# An antibody Fv against an actinomycete cyclase, residue by residue

The starting design was an antibody Fv modelled against a cyclase from Actinomycetes, lying across two helical stretches of the target and the loops beside them.

Target sequence: MPILRVQHSVPSFDTWKQLFDRDPIDRKRSGVRHYWIRRGVADPAMVMVDLEFAEFDEAEEFRHRLHGLWAGPAHPLVQDPQTWIIETVESVEL

Starting design: VH: QVQLVQSGAEVKKPGASVKVSCKASGYTRTDHTINWVRQAPRQGLEWMGMISPNQGNTRYAQKFKDRVTMTRDTSTSTVYMELSSLRSEDTAVYYCARPFSEDIILGLVYWGQGTLVTVSS VL: DIVMTQTPLSLSVTPGQPASISCRSSESVLFGTDMNFLYWYLHKPGQPPQLLIYLASDRFSGVPDRFSGSGSGTDFTLKISRVEAEDVGVYYCMQVASEYYTFGGGTKVEIK

Folding the sequences together gives this model.
């Protein structure tokens, strides 16, 4: 299952999280099946979000909508956004 | 209570520059964007731009981009707006403003008291 | 830049009567299915602007319920169900959907 990996800094986590929780793109309707929000331990302004999809095309469409959000209302909430579409090659429980 | 306190009124000649300060008080340091909005006499509100917290990233309205500079001093919780090459039409009250929090999402809730800048020959 | 057009430019209203202000954007301010990045402010003489409505329809804390916002995409309305003397001032719509924020031209509300 493809994962859209998102990384950016957030000057204010609480403000960013409010927009995220409002879900302007509509994660469920866009095909997001699971997501994780992670923060840097040493740098809490660093945020990573992984979003899991069933199909690559869904992940690409969501990435496109994210860029629209970052160009507009989310611009002051994030810095240096980066994205990758990745797949899990191996997962092992020890 | 959050308060935004601006520097006092200024009188300038055409071609000069003005630097208006906006200091946050009454709260711990916050990581909110500061916006600048002006109103000339008998005119509407006009957004000039904003400066992001922490990193000092700026975004300026196209009308002002060649003449405005916004800077930040995090040690004093103060933001500055400098407007250069002043003209008589730059006579206005200048406001700093910031969002409140989460559910308002970029709604400007806290406003400074305004700074009158008069440009006269 | 997204151009915000307000109508009318001014209103003269009998106290207790309704008022309606229109704001139209040159581009959609809608994100997703229902999030409109459109805000209403009141600027009273001698005071800083004050937020009335956020996200097109949500009343800010302490704003009387006679104020309501509606609309989506490019067409928005602010309604005052019964205008009171304290409602006098200039009303502005503002968008924060694009890279550069813009205000409407303003609507002056006066009491007859």
């Amino acid at each position: 299952m493809p994962i859209l990996r998102v990384q950016h800094s957030v000057p204010s986590f609480d403000t960013w999280k409010q927009l995220f929780d409002r879900d302007p793109i509509d994660r469920k309707r866009s095909g997001v099946r699971h997501y994780w929000i992670r923060r840097g331990v040493a740098d809490p302004a660093m945020v990573m979000v992984d979003l899991e999809f069933a199909e690559f095309d869904e992940a690409e469409e969501f990435r496109h909508r994210l860029h629209g959000l970052w160009a507009g209302p989310a611009h002051p909430l994030v810095q240096d956004p980066q994205t990758w579409i990745i797949e899990t090659v191996e997962s092992v429980e020890l | 209570q959050v308060q935004l306190v601006q520097s006092g009124a200024e009188v300038k000649k055409p071609g000069a520059s003005v630097k208006v300060s906006c200091k946050a008080s009454g709260y711990t340091r916050t990581d909110h964007t500061i916006n600048w909005v002006r109103q000339a006499p008998r005119q509407g509100l006009e957004w000039m731009g904003m400066i992001s917290p922490n990193q000092g990233n700026t975004r300026y309205a196209q009308k002002f981009k060649d003449r405005v500079t916004m800077t930040r001093d995090t040690s004093t919780s103060t933001v500055y707006m400098e407007l250069s090459s002043l003209r008589s039409e730059d006579t206005a009250v200048y406001y700093c403003a910031r969002p409140f929090s989460e559910d308002i999402i970029l709604g400007l809730v806290y406003w400074g008291q305004g700074t009158l800048v008069t440009v006269s020959s | 830049d997204i151009v915000m057009t307000q109508t009318p430019l001014s209103l003269s209203v009998t106290p207790g009567q309704p008022a309606s202000i229109s704001c139209r954007s040159s581009e959609s301010v809608l994100f997703g299915t229902d999030m409109n990045f459109l805000y209403w402010y009141l600027h009273k003489p001698g005071q800083p602007p004050q937020l009335l409505i956020y996200l097109a329809s949500d009343r800010f804390s302490g704003v009387p319920d006679r104020f309501s916002g509606s609309g989506s995409g490019t067409d928005f309305t602010l309604k005052i169900s019964r205008v009171e003397a304290e409602d006098v001032g200039v009303y502005y719509c503002m968008q924060v959907a694009s890279e550069y924020y813009t205000f409407g031209g303003g609507t002056k509300v006066e009491i007859k």

Nothing here was measured, and all structures and outcomes are computed predictions. Binder residues carry H: for the heavy chain or L: for the light chain, and residues without a prefix belong to the target. Numbering is sequential along each chain rather than by an antibody scheme.

On the light-chain side, L:Phe31 lay against Gly68, Leu69 and Pro73, while L:Met35 and L:Phe37 covered Leu19. L:Gly32 shared a backbone hydrogen bond with Pro24, and L:Asp58 formed a salt bridge with Arg22. CDR-H3 ran along Gln18, Leu19 and Arg22, CDR-H2 met His75, Pro76 and Gln79, and CDR-H1 reached Ser12. Each variant was made from, and compared with, the best design up to that point, which I call the baseline.

## The rim of the interface

The variant with serine in place of L:Val96 and asparagine in place of L:Ala97 showed poorer predicted binding. Both original CDR-L3 residues only grazed Gly72 and Pro73, and after the change the Fv could not be placed reliably on the target. The polar pair may have disturbed the loop, but the mutations could not be judged separately.

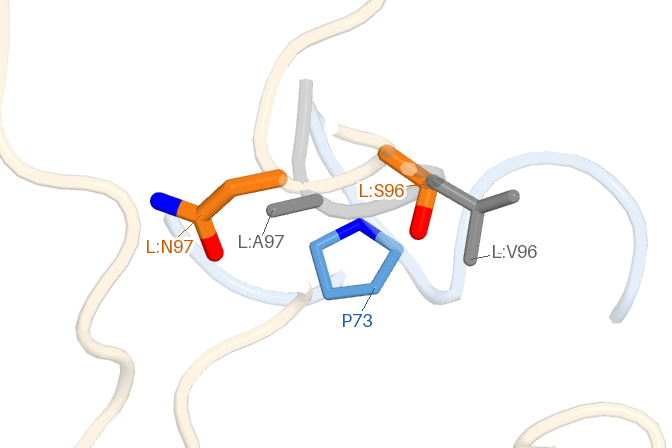
Serine in place of L:Val96 and asparagine in place of L:Ala97 near Pro73, with old side chains gray, new ones orange and target residues blue. Only one of the repeated predictions is pictured each time, with dashes for its possible hydrogen bonds; the text follows the consensus of the predictions, so the two can differ.

With phenylalanine in place of both H:Asn54 and L:Glu99, recognition of the target was predicted to deteriorate. H:Asn54 had lightly touched Pro11, and L:Glu99 had brushed Ala71 and Gly72. The variant had no dependable pose, so it is only an inference that large nonpolar rings suited one or both edge sites poorly.

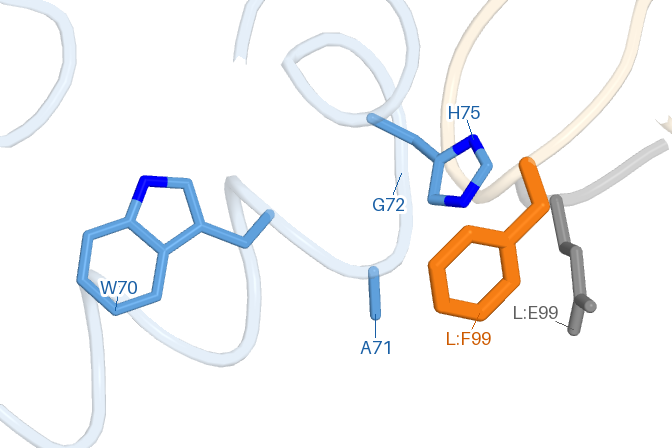
Phenylalanine in place of L:Glu99, laid onto the earlier pose beside Trp70, Ala71, Gly72 and His75.

Introduced into the binder, serine in place of H:His32 left the computed affinity about the same. The histidine had skimmed Ser12 and Thr15, whereas serine made no lasting contact, and neighbouring H:Asp31 came away from Ser12. These contacts apparently contributed little, and the starting design remained the baseline.

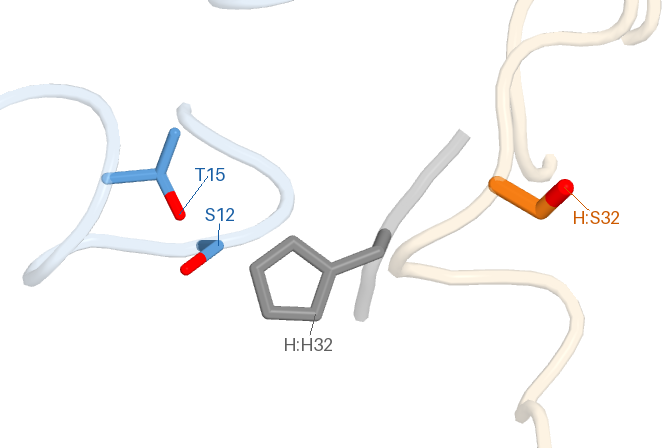
Serine in place of H:His32, with Ser12 and Thr15.

Computationally, the binder carrying phenylalanine in place of H:Asp31 and lysine in place of L:Ala97 bound less favorably than the baseline. The aspartate had rested against Ser12 and the alanine had sat at the fringe of Gly72 and Pro73. Both mutations added bulk and altered charge, but without a trustworthy pose the cause stayed open.

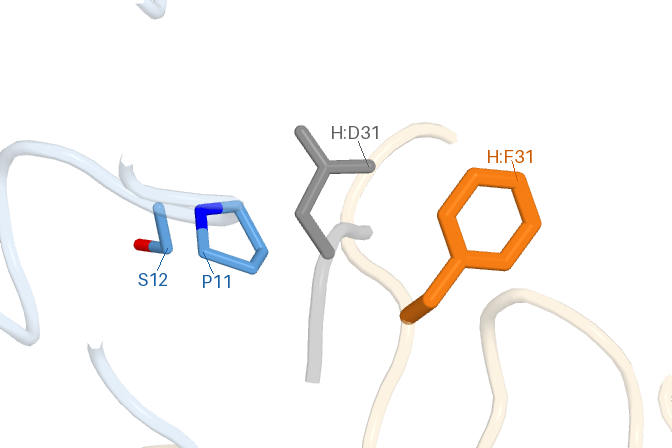
Phenylalanine in place of H:Asp31, with Pro11 and Ser12.

In silico, the variant with proline in place of H:Thr33 and aspartate in place of H:Glu102 had an affinity on par with the baseline. Proline sat more snugly against Pro76 than threonine had. The shorter acid no longer lay close to the like-charged Asp14, and it traded packing against Gln18 for a backbone hydrogen bond to it. However, H:Leu106 lost contact with Pro73, so gains and losses may have cancelled. Neither mutation was kept.

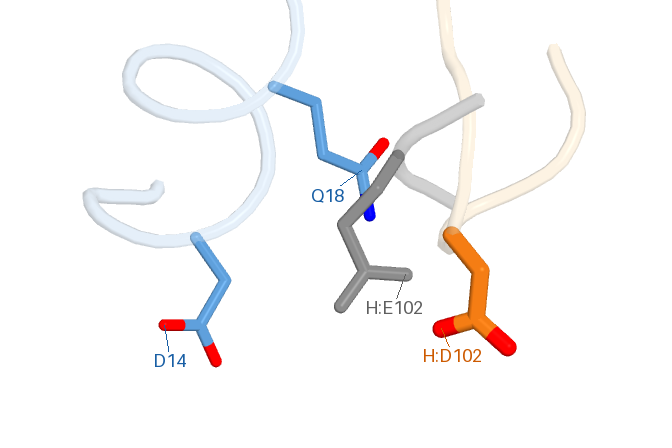
Aspartate in place of H:Glu102, with Asp14 and Gln18.

The variant with serine in place of H:Asp31 and tyrosine in place of L:Asp58 showed weaker modelled binding. Tyrosine could not reproduce the salt bridge from L:Asp58 to Arg22, which is a plausible cost. The residue lying against Ser12 changed too, though, and the resulting pose was too uncertain to tell the effects apart.

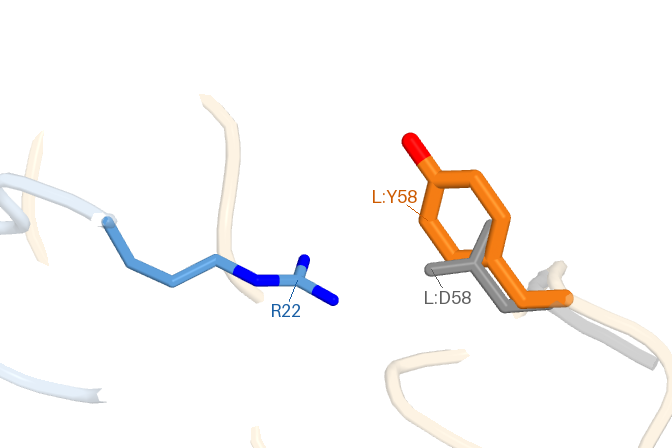
Tyrosine in place of L:Asp58, laid onto the earlier pose beside Arg22.

## The nonpolar surface around Pro73 and Pro76

With asparagine in place of L:Phe31, recognition was expected to deteriorate. The phenyl ring had covered Gly68, Leu69 and Pro73, and without it no convincing complex emerged. A helical glycine leaves a flat spot where a ring can lie, here flanked by leucine and proline. A small polar amide probably could not cover that surface.

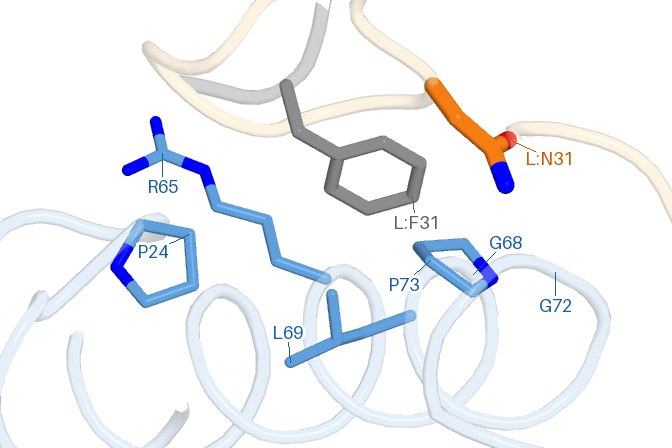
Asparagine in place of L:Phe31, laid onto the earlier pose among Pro24, Arg65, Gly68, Leu69, Gly72 and Pro73.

Introduced into CDR-H3, tyrosine in place of H:Pro99 gave an improved predicted affinity. The proline had made no consistent contact, while tyrosine reached Pro76. Aromatic rings sit well against proline rings, which likely explains the gain, although removing a proline may also have relaxed the loop. H:Asp31 lost its contact with Ser12 and H:Asp103 its backbone hydrogen bond to Arg22, yet this variant became the baseline.

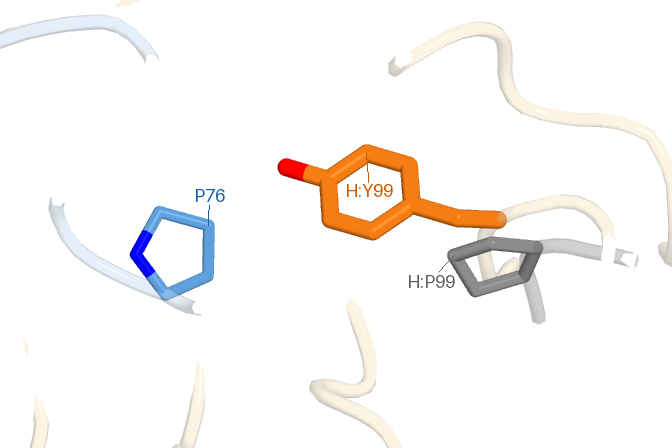
Tyrosine in place of H:Pro99, with Pro76.

Computationally, the binder carrying tryptophan in place of L:Phe31 and asparagine in place of L:Val96 bound more favorably than the baseline. Tryptophan covered Pro24, Gly68, Leu69 and Pro73, as phenylalanine had in that baseline, but with a broader ring. Asparagine, like valine, only skirted Gly72 and Pro73. Elsewhere, H:Thr33 left Pro76 and L:Phe37 left Leu19. This comparison alone could not divide the credit, and both mutations were carried forward.

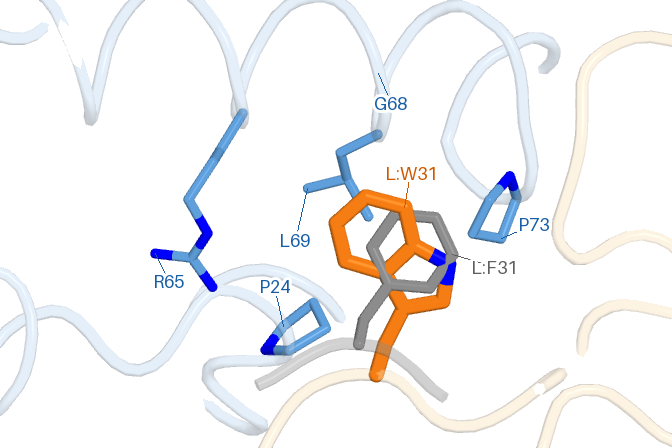
Tryptophan in place of L:Phe31, with Pro24, Arg65, Gly68, Leu69 and Pro73.

## CDR-H2 at Asp80 and the light chain at Pro73

In silico, arginine in place of H:Gln55 left affinity level with the baseline. Glutamine had scarcely reached Asp80, whereas arginine lay against it and formed a salt bridge. Such a pair can gain little once the costs of shedding water and ordering a long side chain are paid, which may have been the case here. The mutation was not retained.

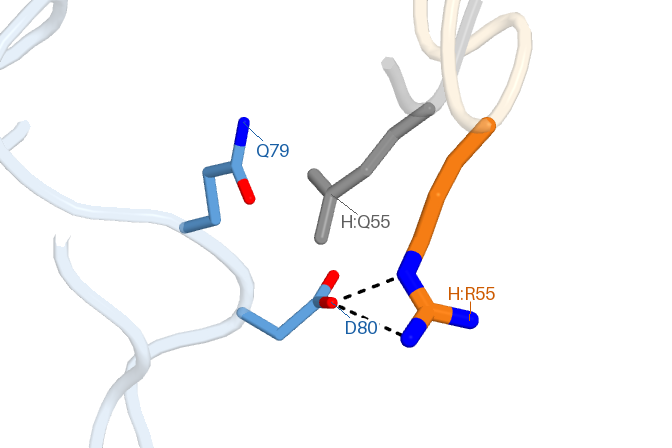
Arginine in place of H:Gln55, with Gln79 and Asp80.

The variant with phenylalanine back in place of L:Trp31 showed poorer predicted binding. Either ring touched Pro24, Gly68, Leu69 and Pro73. With the smaller one, H:Arg59 lost its packing against Ala71 and L:Met35 left Leu19, although H:Thr33 regained Pro76 and H:Glu102 made a backbone hydrogen bond to Gln18. This single reversal showed that tryptophan mattered in its own right, presumably by covering the same patch more fully.

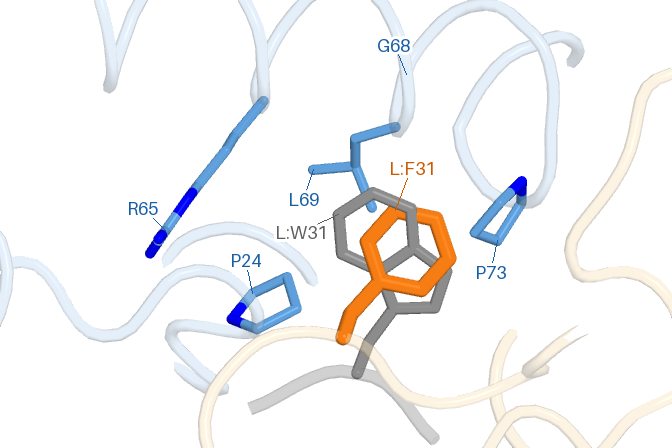
Phenylalanine in place of L:Trp31, with Pro24, Arg65, Gly68, Leu69 and Pro73.

With asparagine in place of H:Gln55 and arginine in place of L:Asn96, recognition was predicted to improve. The shorter H:Asn55 gave up a faint contact with Asp80. L:Arg96 turned a marginal position into a direct contact, lying against Pro73 and hydrogen bonding to its backbone. Arginine suits such a site because its long stem can meet the ring while its tip reaches the carbonyl oxygen. The mutations were not separated, and both entered the baseline.

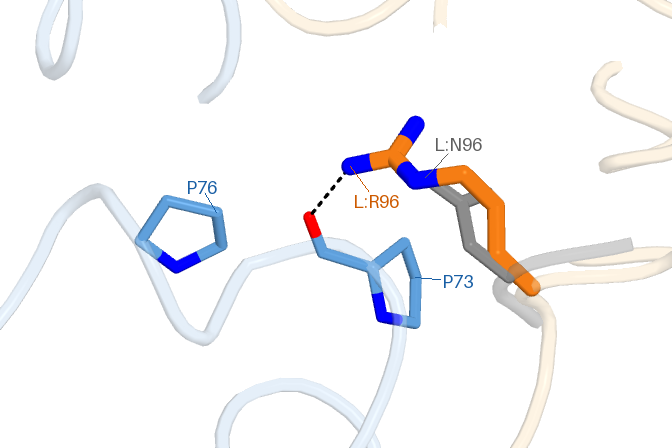
Arginine in place of L:Asn96, with Pro73 and Pro76.

Introduced into that baseline, histidine in place of L:Arg96 compromised the computed affinity. Histidine still leaned on Pro73 but made no hydrogen bond to its backbone. That suggested arginine's reach and hydrogen bonding added something beyond simple contact, and arginine stayed.

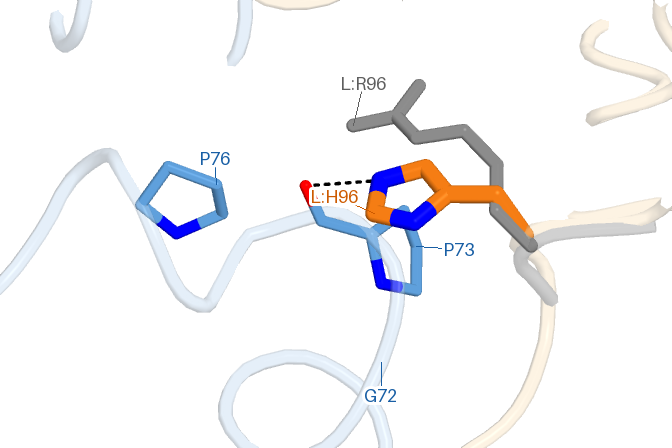
Histidine in place of L:Arg96, with Gly72, Pro73 and Pro76.

Computationally, the binder carrying glycine in place of H:Asn54 and phenylalanine in place of L:Trp31 bound far less favorably than the baseline. Glycine lost the asparagine's hydrogen bond to Gln79, the smaller ring no longer reached Pro24, and H:Arg59 lost its packing against Ala71. New heavy-chain hydrogen bonds to Thr15 and Gln18 did not compensate. Phenylalanine alone had already been unfavorable, so the larger drop hinted at an added cost from glycine, though the baselines differed.

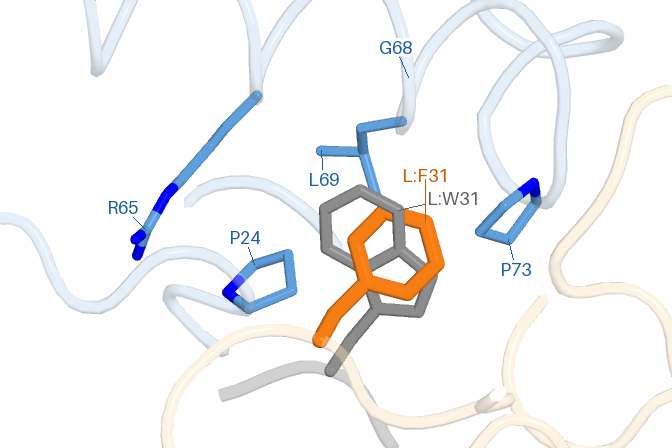
Phenylalanine in place of L:Trp31, beside Pro24, Arg65, Gly68, Leu69 and Pro73.

## CDR-H1, CDR-L1 and CDR-H2

In silico, the affinity of the variant with phenylalanine in place of H:Arg29 improved over the baseline. Neither side chain held a contact with the target, so the effect appeared indirect. H:Thr30 gained a backbone hydrogen bond to Gln79, H:Asp31 settled against Pro11, and H:Asn54 hydrogen bonded to Asp80. Antibodies commonly bury a hydrophobic residue at this position beneath CDR-H1, so phenylalanine may have steadied the loop. This variant became the baseline.

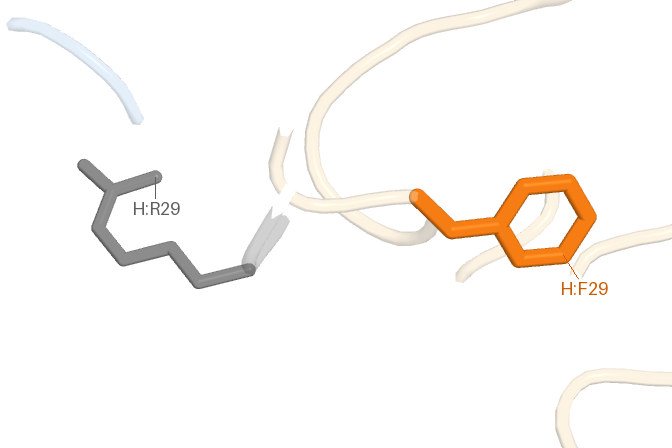
Phenylalanine in place of H:Arg29, with the old binder laid onto the new pose and no target residue near enough to draw.

The variant with valine in place of L:Gly32 and histidine in place of L:Ser98 showed much poorer predicted binding. Valine kept the backbone hydrogen bond with Pro24, and histidine, like serine, only brushed Ala71 and Gly72. However, L:Asp34 lost a salt bridge with Arg22, L:Met35 left Pro24 and H:Thr33 left His75. Other residues gained contacts with Thr15, Arg22 and His75 without making up the loss. A branched side chain may have distorted CDR-L1, but histidine could have contributed too.

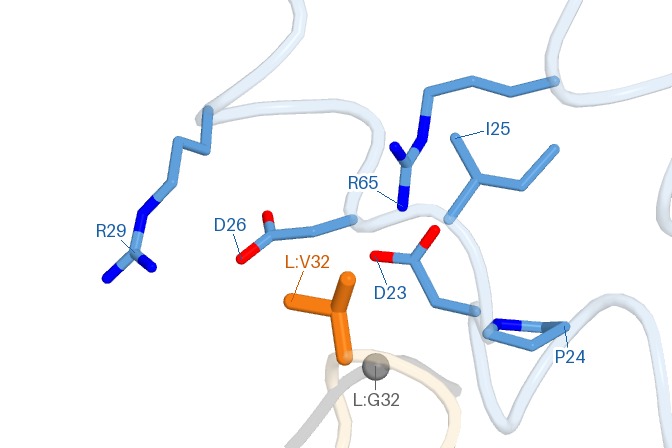
Valine in place of L:Gly32, with target residues Asp23, Pro24, Ile25, Asp26, Arg29 and Arg65.

With phenylalanine in place of H:Asp31, this time alone, recognition was predicted to deteriorate sharply. The ring touched Ser12 as well as the aspartate's partner Pro11, but the Fv shifted. The hydrogen bonds from H:Thr30 to Gln79 and from H:Asn54 to Asp80 disappeared, and H:Thr33 moved from His75 to Pro76. Although H:Ser52 picked up Gln79 and H:Asn54 met Pro11, the extra bulk seemed to have displaced a better arrangement.

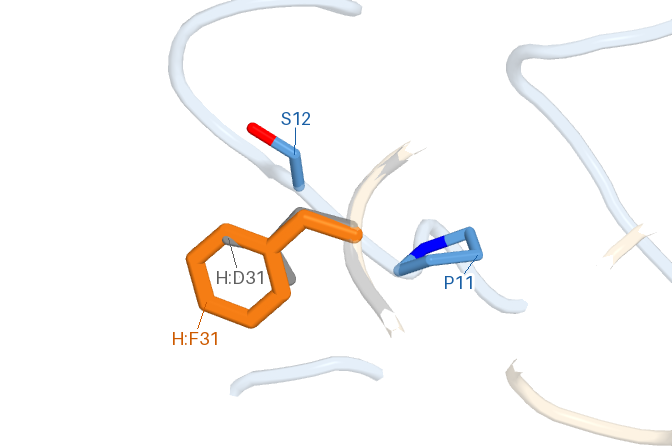
Phenylalanine in place of H:Asp31 beside Pro11 and Ser12, with the old binder laid onto the new pose.

Introduced into CDR-H2, tyrosine in place of H:Arg59 severely compromised the modelled affinity. Arginine had lain against Ala71 and hydrogen bonded to its backbone, whereas tyrosine rested on His75. H:Thr33 lost His75, and the hydrogen bonds from H:Thr30 to Gln79 and from H:Asn54 to Asp80 vanished again. The arginine probably helped hold this side of the heavy chain in position.

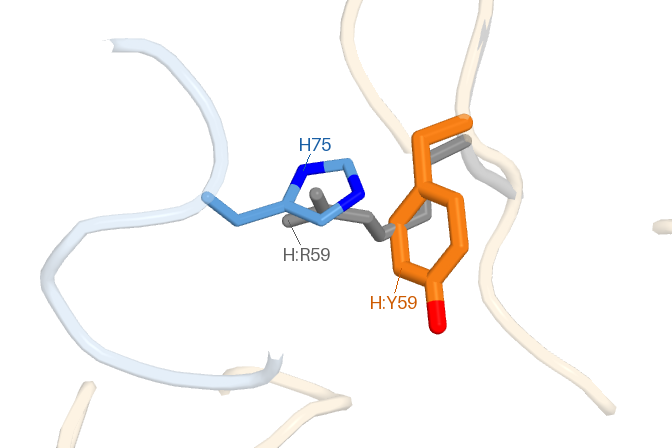
Tyrosine in place of H:Arg59 beside His75, with the old binder laid onto the new pose.

## The whole interface

The best design of the series carried phenylalanine in place of H:Arg29, asparagine in place of H:Gln55, tyrosine in place of H:Pro99, tryptophan in place of L:Phe31 and arginine in place of L:Val96. Its predicted binding was far better than that of the start, and its interface was modelled with confidence.

Final design: VH: QVQLVQSGAEVKKPGASVKVSCKASGYTFTDHTINWVRQAPRQGLEWMGMISPNNGNTRYAQKFKDRVTMTRDTSTSTVYMELSSLRSEDTAVYYCARYFSEDIILGLVYWGQGTLVTVSS VL: DIVMTQTPLSLSVTPGQPASISCRSSESVLWGTDMNFLYWYLHKPGQPPQLLIYLASDRFSGVPDRFSGSGSGTDFTLKISRVEAEDVGVYYCMQRASEYYTFGGGTKVEIK

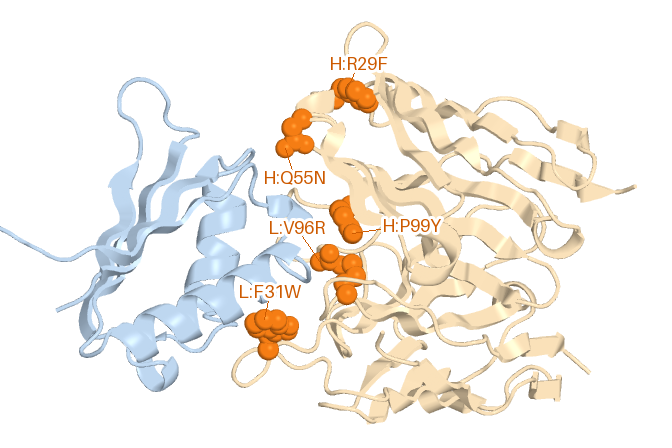
The whole final complex, with the target pale blue, the binder pale orange and side chains that differ from the start as orange spheres.

For this target, the predictions favored aromatic rings on the proline-rich surface, with L:Trp31 spanning Pro24, Gly68, Leu69 and Pro73, and H:Tyr99 against Pro76. They also favored long hydrogen-bond donors that reached the target's backbone, namely L:Arg96 at Pro73 and H:Arg59 at Ala71. Behind the interface they preferred hydrophobic H:Phe29, with small polar residues in front of it: H:Thr30 at Gln79, H:Asp31 at Pro11, and H:Asn54 and H:Asn55 at Asp80. On the other flank, the best model had L:Gly32, L:Asp34 and L:Met35 holding the region around Arg22 and Pro24.

The predictions argued against shrinking L:Trp31, replacing L:Arg96 with histidine or H:Arg59 with tyrosine, and putting a bulky ring in place of H:Asp31. Changes at L:Gly32, L:Ala97 and H:Asn54 also looked risky, though they were only tried alongside other mutations. An added salt bridge to Asp80 brought no clear predicted gain, so the features to preserve first are ring coverage of the prolines, hydrogen bonds to the target's backbone and support for the loops.